Student: The target is a DUF2267 domain-containing protein from unclassified Leptolyngbyaceae, possibly just one domain of it.

Target sequence: MEIADWDKILQHLHAEAGEKSSLQAIAGFTPKQQSQLQRLLAYVIQVGNPAGPVGWLGVRSHLQTMGFEAGLIDGIGAALKVPQSLDLLMEALDGDVAAIALPKAVSIALLDRKVTPSEDQALSALMAALSQH

Starting minibinder: NGDEDRRRILARLLVEQPAELVVHAILELGGAESEEIVRRVKESPEVRRKFRESHERARRTSDPEEQERLAEEFYEFVIRKDREIAAQ

Computed backbone of the complex, before any changes:
Amino acid sequence: MEIADWDKILQHLHAEAGEKSSLQAIAGFTPKQQSQLQRLLAYVIQVGNPAGPVGWLGVRSHLQTMGFEAGLIDGIGAALKVPQSLDLLMEALDGDVAAIALPKAVSIALLDRKVTPSEDQALSALMAALSQH
Amino acid sequence: NGDEDRRRILARLLVEQPAELVVHAILELGGAESEEIVRRVKESPEVRRKFRESHERARRTSDPEEQERLAEEFYEFVIRKDREIAAQ
């Protein structure tokens, strides 16, 4: 148990540390900013899974492995229950939210190796928004 | 295929985004790391210098394959630095 499991413990600690970094940035967000982030990432998940809302437990597991913060994961899960519109999300998108969202959206879009046209559109919108500032 | 999409997205990041966002995205793709390690990679003078070189070369060319090669090279550089710092 002790030595053989040490690598798993270190991986968990590294994930928690990465989660704290994202939590610190997101913790400074207003509720509106947190909602924007959660819904934008939920949109990327929705359009990257053309078979519909399949395997939330599997997606949740992947987000945990990628080091997403637990509160963010729960918020994404809640947002997945509602259809999201990219046009509406980008209409009032906060630049600070976009800066946090882009790295995470890239990770989600590349999770299953193939980037759908709708995922590509969302990433392009985020990159354009960030490049103007 | 999936590798092609990855190279294309990394190339767009390298061309269009600042070092901090590109490095952050690469580290997110590579898996969880501690906040301290992430900060040290982002602040590394070697990583910043490599980014400037790769970014400038990627912006000077219109060849998508060259942009993708530069992005892959930068990706590997960042991952290698991440592993070096994590081993300290």
């Amino acid at each position: 148990m002790e030595i053989a499991d040490w690598d798993k413990i270190l991986q968990h600690l590294h994930a928690e540390a990465g989660e704290k970094s994202s939590l610190q940035a997101i913790a400074g967000f207003t509720p509106k900013q947190q909602s924007q982030l959660q819904r934008l990432l939920a949109y990327v998940i929705q359009v990257g899974n053309p078979a519909g809302p399949v395997g939330w437990l599997g997606v949740r597991s992947h987000l945990q492995t990628m080091g997403f913060e637990a509160g963010l994961i729960d918020g994404i899960g809640a947002a997945l229950k509602v259809p999201q519109s990219l046009d509406l999300l980008m209409e009032a998108l906060d630049g600070d939210v976009a800066a946090i969202a882009l790295p995470k959206a890239v990770s989600i879009a590349l999770l299953d190796r193939k980037v759908t046209p709708s995922e590509d559109q969302a990433l392009s919108a985020l990159m354009a928004a960030l490049s103007q500032h | 295929n999936g590798d092609e999409d990855r190279r294309r997205i990394l190339a767009r990041l390298l061309v269009e985004q600042p070092a901090e966002l590109v490095v952050h995205a690469i580290l997110e793709l590579g898996g969880a790391e501690s906040e301290e390690i992430v900060r040290r990679v982002k602040e590394s003078p070697e990583v910043r210098r490599k980014f400037r070189e790769s970014h400038e070369r990627a912006r000077r060319t219109s060849d998508p394959e060259e942009q993708e090669r530069l992005a892959e090279e930068f990706y590997e550089f960042v991952i290698r630095k991440d592993r070096e710092i994590a081993a300290q």

Tutor: Every structure and binding effect here is inferred by computation, not observed.

Student: If we make E33M+S44D in the binder, do we lose affinity?

Tutor: No, we are predicted to gain it. Both positions lie in loops, and neither touches the target steadily before or after, so the contacts don't explain the gain or say which swap matters. This variant becomes the current lead.

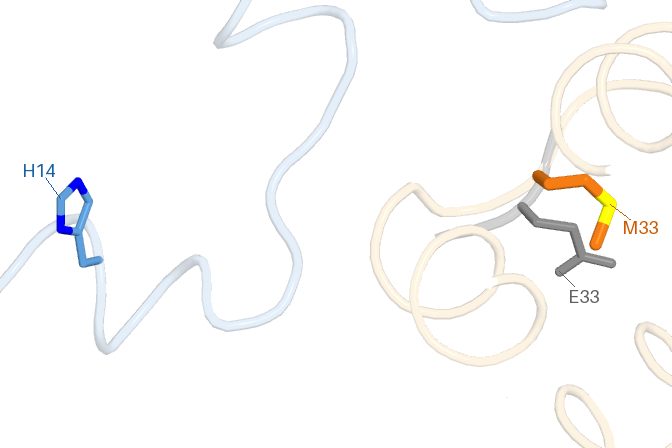
The E33M swap near target H14, with the old side chain gray, the new one orange and target residues blue. In every panel, a dashed line is a polar contact in that particular model; a bond that most other predictions lack is treated as absent in the text.

Student: After I9K+R12H, does the binder hold the target more or less avidly?

Tutor: Far less avidly, the prediction says, with no reliable docking. In the binder's first helix, I9 rests against target V106 and L123, while R12 hydrogen-bonds to target S124 and lies along M127. Lysine probably brings a charge into a greasy patch, and histidine lacks arginine's reach, but either could be responsible.

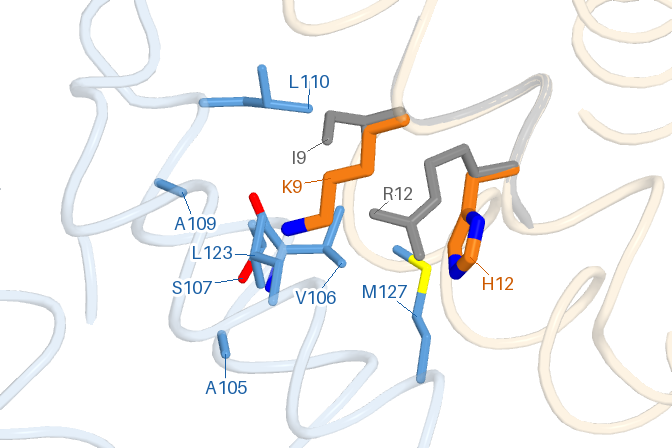
I9K+R12H laid onto the earlier design's pose, with target residues including V106, L123 and M127.

Student: With R8L, does the binder become less sticky?

Tutor: Yes, much less sticky in the model. R8, in the first helix, forms a salt bridge with target D120, whereas leucine finds no lasting partner. Hydrogen bonds from binder E16 and Q17 to target S131 also disappear. The charge pair appears to help seat this helix.

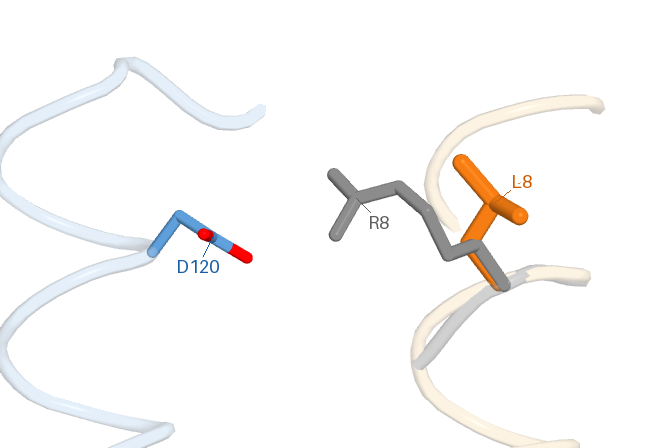
The R8L swap beside target D120.

Student: Does Q17M cost us affinity?

Tutor: No, predicted affinity rises. Q17, in the loop after the first helix, touches target L102 and M127 and hydrogen-bonds to S131 and the M127 backbone. Methionine gives up those bonds, keeps both nonpolar contacts and adds target L130. Binder E16 loses its bond to target S131, and binder L13 its contact with target L102, yet a flexible hydrophobic chain seems to suit this patch better. Q17M joins the current lead.

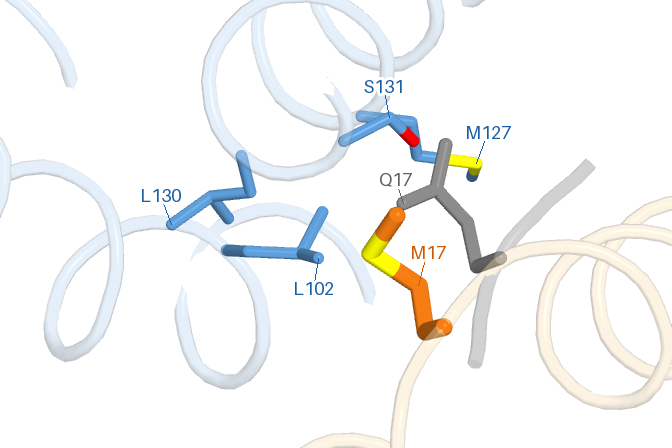
The Q17M swap among target L102, M127, L130 and S131.

Student: Is binding more or less avid after R12Q+L29A?

Tutor: It is predicted to be far less avid. Glutamine at 12 still touches target M127 but loses S124. In the second helix, L29 covers target V106 and L110, while alanine meets only S107. Nearby contacts rearrange too, with binder I9 moving from target V106 to V115 and L123. Both shorter side chains plausibly weaken the interface, though their effects can't be separated.

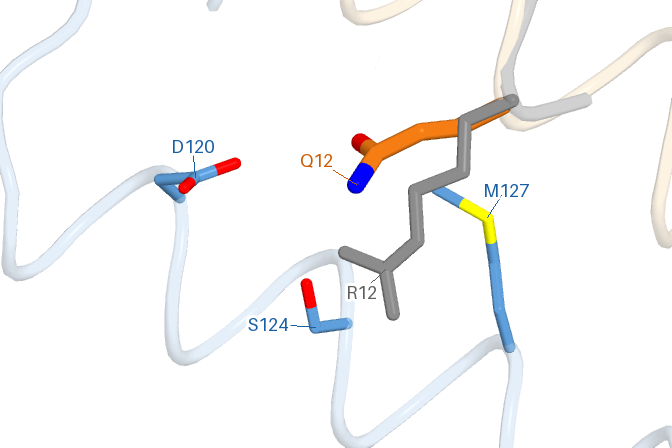
The R12Q swap with target D120, S124 and M127.

Student: Can you tell me whether R39I+R48Y makes it less sticky?

Tutor: It comes out about equally sticky in the prediction. In the third helix, isoleucine at 39 touches target A17 and S21, where arginine has no steady partner. Position 48, in the fourth helix, makes no lasting contact either way. The added contacts bring no evident benefit, and the current lead stays.

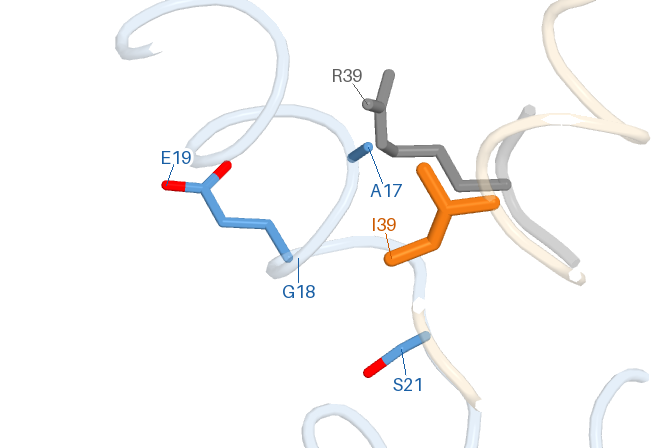
The R39I swap near target A17, G18, E19 and S21.

Student: If we make S34D, does affinity fall?

Tutor: No, computed affinity holds about level. Neither serine nor aspartate engages the target from this loop position, which may be why the charge is tolerated. Neighboring binder M33 now touches target M66, but the swap isn't kept.

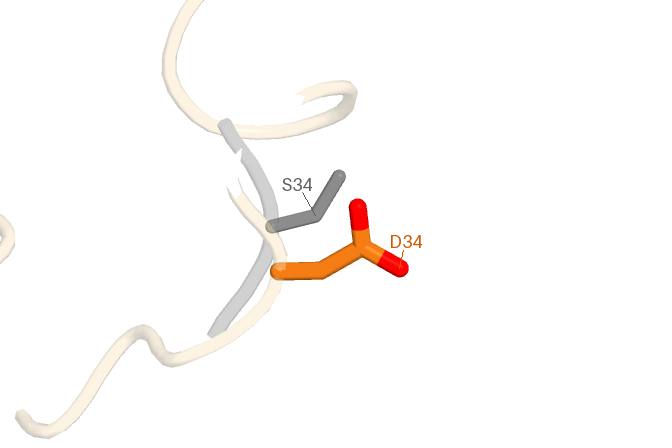
The S34D swap, with no target residue close enough to draw.

Student: And after I37T, is it more or less avid?

Tutor: Apparently neither; modelled binding looks unchanged. This third-helix position has no steady target contact with either side chain. Binder M33 picks up target M66 and G67, again with no clear gain.

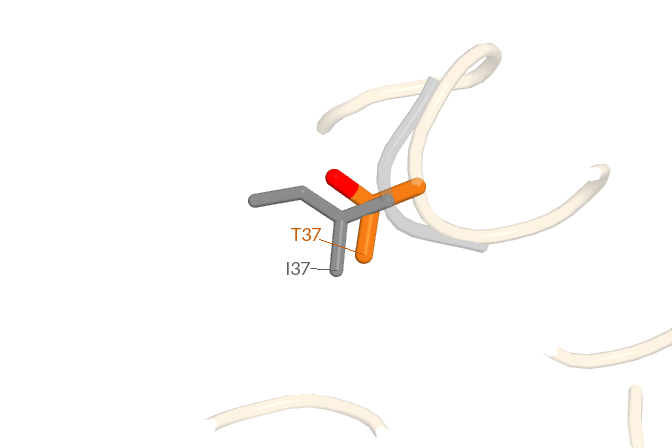
The I37T swap, with no target residue close enough to draw.

Student: Does R48V leave the binder less sticky?

Tutor: No, it is expected to be about as sticky. Valine, like arginine, makes no lasting target contact from the fourth helix, so the charge here seems dispensable.

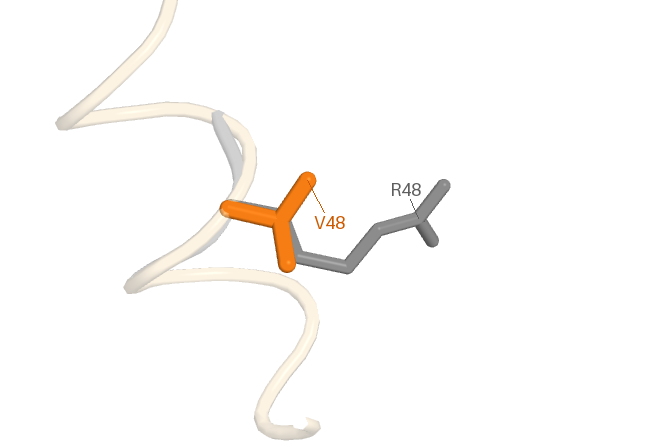
R48V with the old binder laid onto the new pose and no target residue close enough to draw.

Student: Do we lose affinity with E28R?

Tutor: Yes, predicted affinity falls sharply. E28, in the second helix, touches target P103 and forms a salt bridge with K104. Arginine puts a positive charge beside that lysine instead. It gains a hydrogen bond to the target M66 backbone, but the binder shifts and its I9 loses target V106. Turning attraction into repulsion is the likely cause.

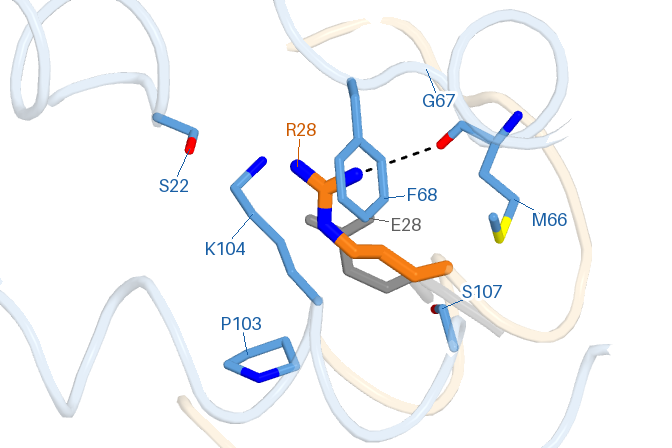
The E28R swap with target residues including M66, P103 and K104.

Student: After D3N+R8F, is the grip more or less avid?

Tutor: Far less avid, by the prediction. These first-helix swaps remove the salt bridges from D3 to target R113 and from R8 to target D120, and neither replacement finds a steady partner. The binder moves, and its L13 loses target V106. Since R8L alone is so damaging, losing R8 could be enough, though D3N may contribute.

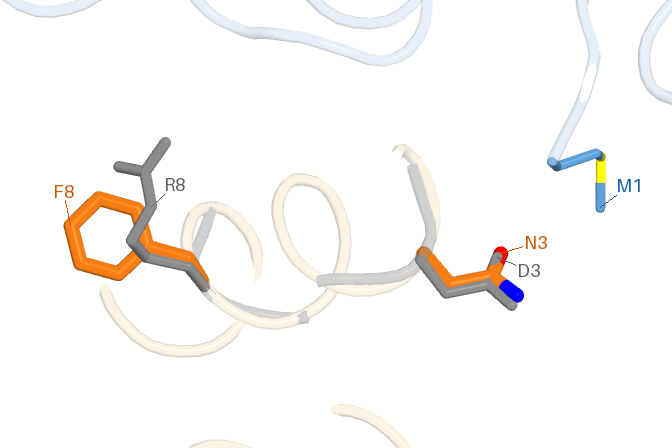
D3N+R8F with the old binder laid onto the new pose and target M1 drawn.

Student: Is the A19E+L21F variant less sticky?

Tutor: Yes, the model makes it much less sticky. Both are in the second helix, where position 19 has no steady contact either way. L21 touches target A99 and L130, and phenylalanine adds L102 and P103. However, binder D3 loses its bridge to target R113, and binder L13 loses target V106. The ring may be too bulky for the fit, but the new glutamate can't be excluded.

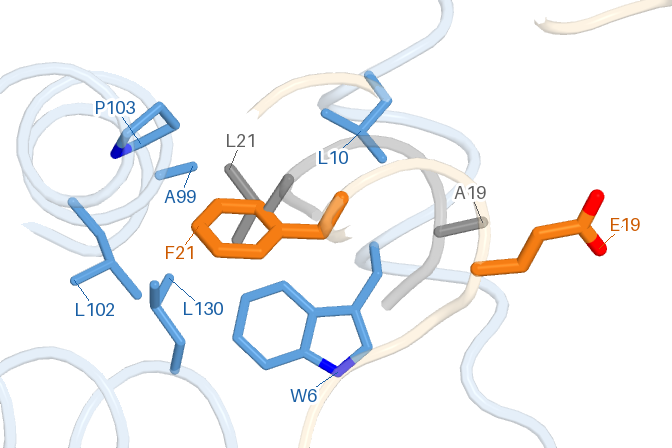
A19E+L21F with target residues including A99, L102, P103 and L130.

Student: If we make I9V+L13K, is affinity lost?

Tutor: Yes, the predicted loss is large, and the binder has no convincing placement. In the first helix, I9 touches target V106, and L13 touches target V106 and M127. Lysine on that nonpolar surface is the likelier problem, although the smaller valine may also leave a gap.

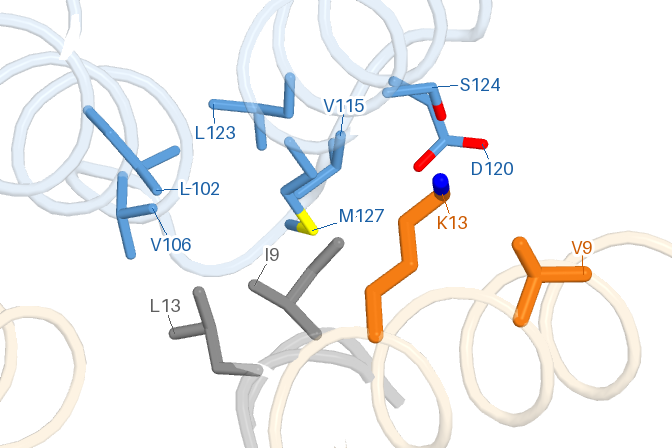
I9V+L13K laid onto the earlier design's pose, with target residues including L102, V106 and M127.

Student: Does P18I+E35A make binding more or less avid?

Tutor: Far less avid in the prediction, which gives no dependable docking. P18 has no steady target contact, while E35, in the third helix, touches target S21. Proline may shape the loop that carries binder M17, but the contacts don't establish which swap does the harm.

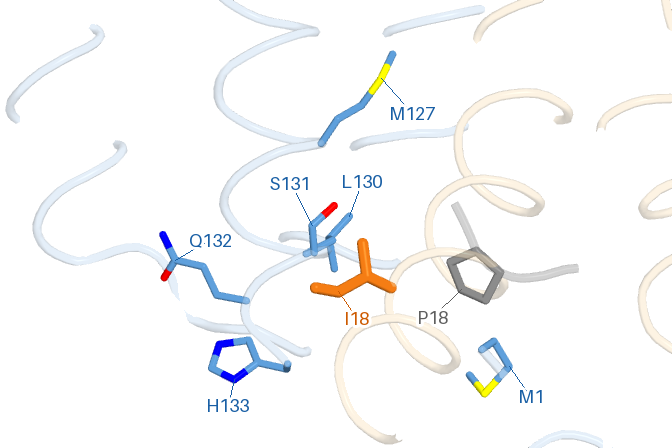
P18I laid onto the earlier design's pose, with target residues including M127, L130 and S131.

Student: Tell me, does R48L reduce stickiness?

Tutor: No, predicted stickiness is much the same. Leucine makes no lasting target contact from this fourth-helix position, just like arginine, tyrosine and valine.

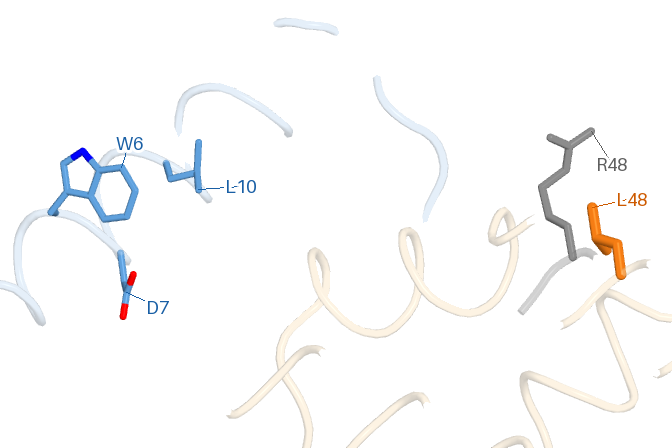
The R48L swap near target W6, D7 and L10.

Student: Do we give up affinity with A19V?

Tutor: No, modelled affinity is kept. Neither side chain engages the target from this spot in the second helix, which seems to have room for valine. Binder L21 gains a contact with target P103, but the current lead stands.

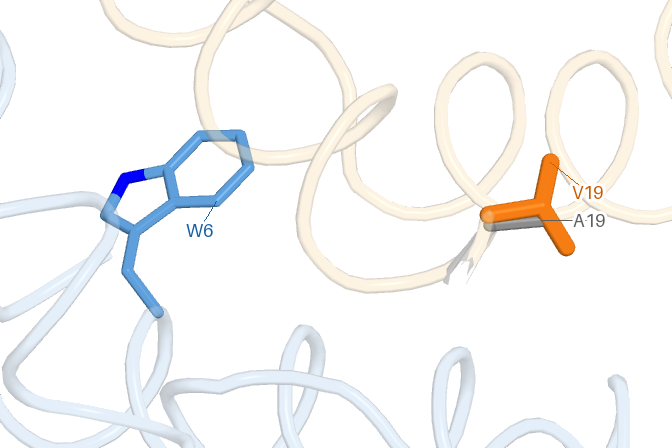
The A19V swap near target W6.

Student: After D3Q+R48M, is it more or less avid?

Tutor: Apparently neither, according to the prediction. Glutamine loses the salt bridge from binder D3 to target R113, position 48 still has no steady partner, and binder I9 gains target L110. That bridge looks expendable, which points further toward R8F as the trouble in D3N+R8F.

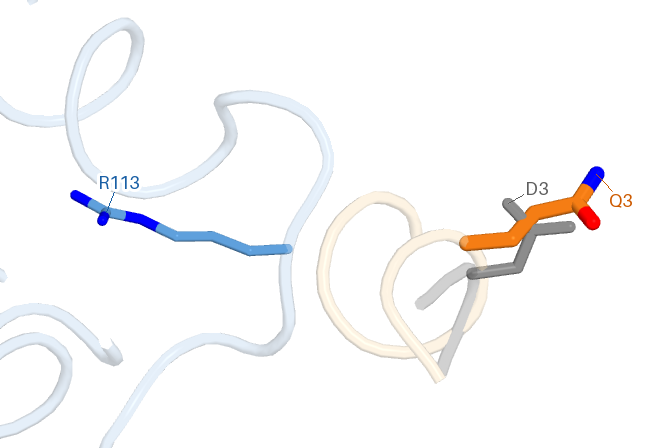
The D3Q swap beside target R113.

Student: With H24Q, does the binder become less sticky?

Tutor: No, it is predicted to become stickier. Histidine and glutamine both rest against target P103 from the second helix. The new contacts lie elsewhere: binder I9 with target L123, binder L13 with target L102, and binder M33 with target G67. The more flexible glutamine may let the helices settle better. H24Q joins the current lead.

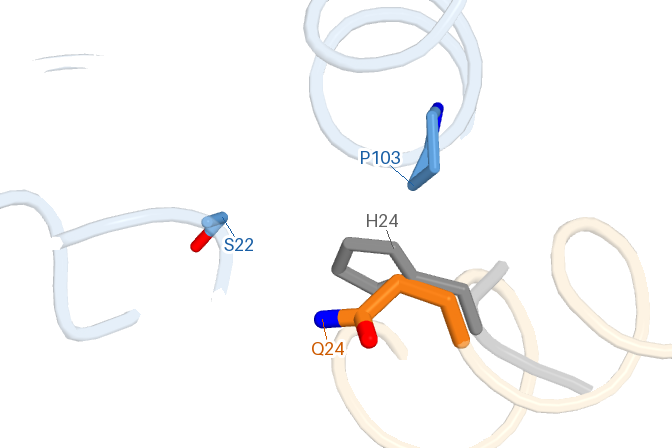
The H24Q swap with target S22 and P103.

Student: If we make L13F, do we lose affinity?

Tutor: Yes, computed affinity falls. In the first helix, phenylalanine keeps leucine's contacts with target L102 and M127 and adds V106, while binder L29 gains target V106 and S107. These additions don't explain the loss; perhaps the rigid ring fits less comfortably than leucine.

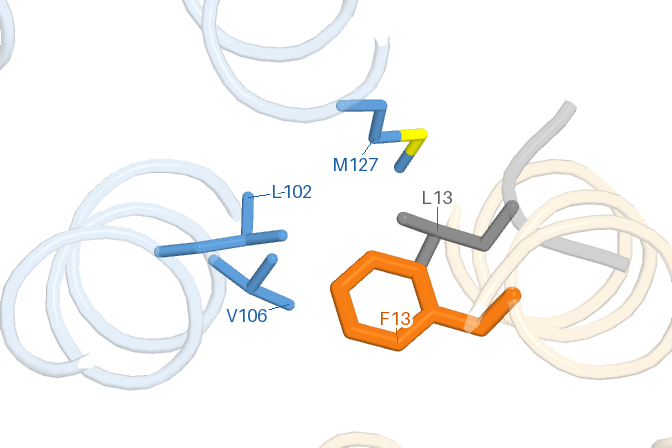
The L13F swap among target L102, V106 and M127.

Student: Which design comes out best overall?

Tutor: The one carrying Q17M+H24Q+E33M+S44D. It has a confidently modelled interface and is predicted to bind far better than the starting design.

Final sequence: NGDEDRRRILARLLVEMPAELVVQAILELGGAMSEEIVRRVKEDPEVRRKFRESHERARRTSDPEEQERLAEEFYEFVIRKDREIAAQ

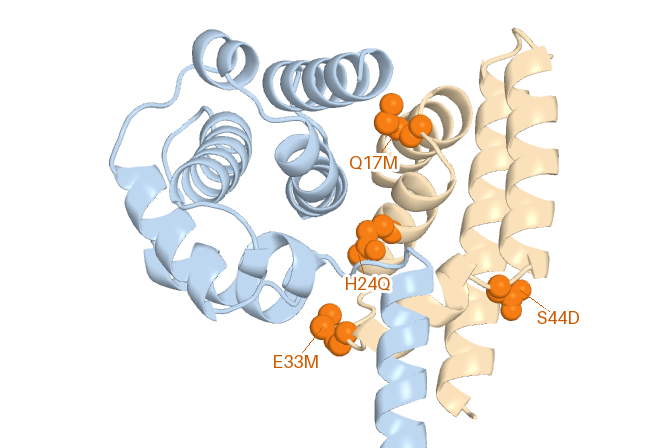
The whole final complex, with the target pale blue, the binder pale orange and side chains that differ from the start as orange spheres.

Student: So what does this target want from a binder?

Tutor: The predictions favor nonpolar, non-aromatic side chains over target A99, L102, V106, L110, L123, M127 and L130. Binder I9, L13, M17, L21 and L29 supply them, with the most direct evidence for methionine at 17 and leucine at 13. Against target P103, glutamine at binder position 24 is favored over histidine.

Around that patch, they favor complementary charges: binder R8 opposite target D120, and binder E28 opposite target K104. Binder R12, reaching target S124 and M127, also looks worth keeping, as do binder P18 and E35, although these are only changed in pairs. Binder positions 3, 34, 37, 39 and 48 tolerate the swaps seen in the neutral variants, with little to gain.

The predictions argue against removing R8, placing a positive charge beside target K104, or putting an aromatic ring at binder position 13. Less certainly, they disfavor lysine at binder 9 or 13, a ring at 21 and a small side chain at 29. Extra contacts alone are a poor guide; the favored designs match charge and shape to the target.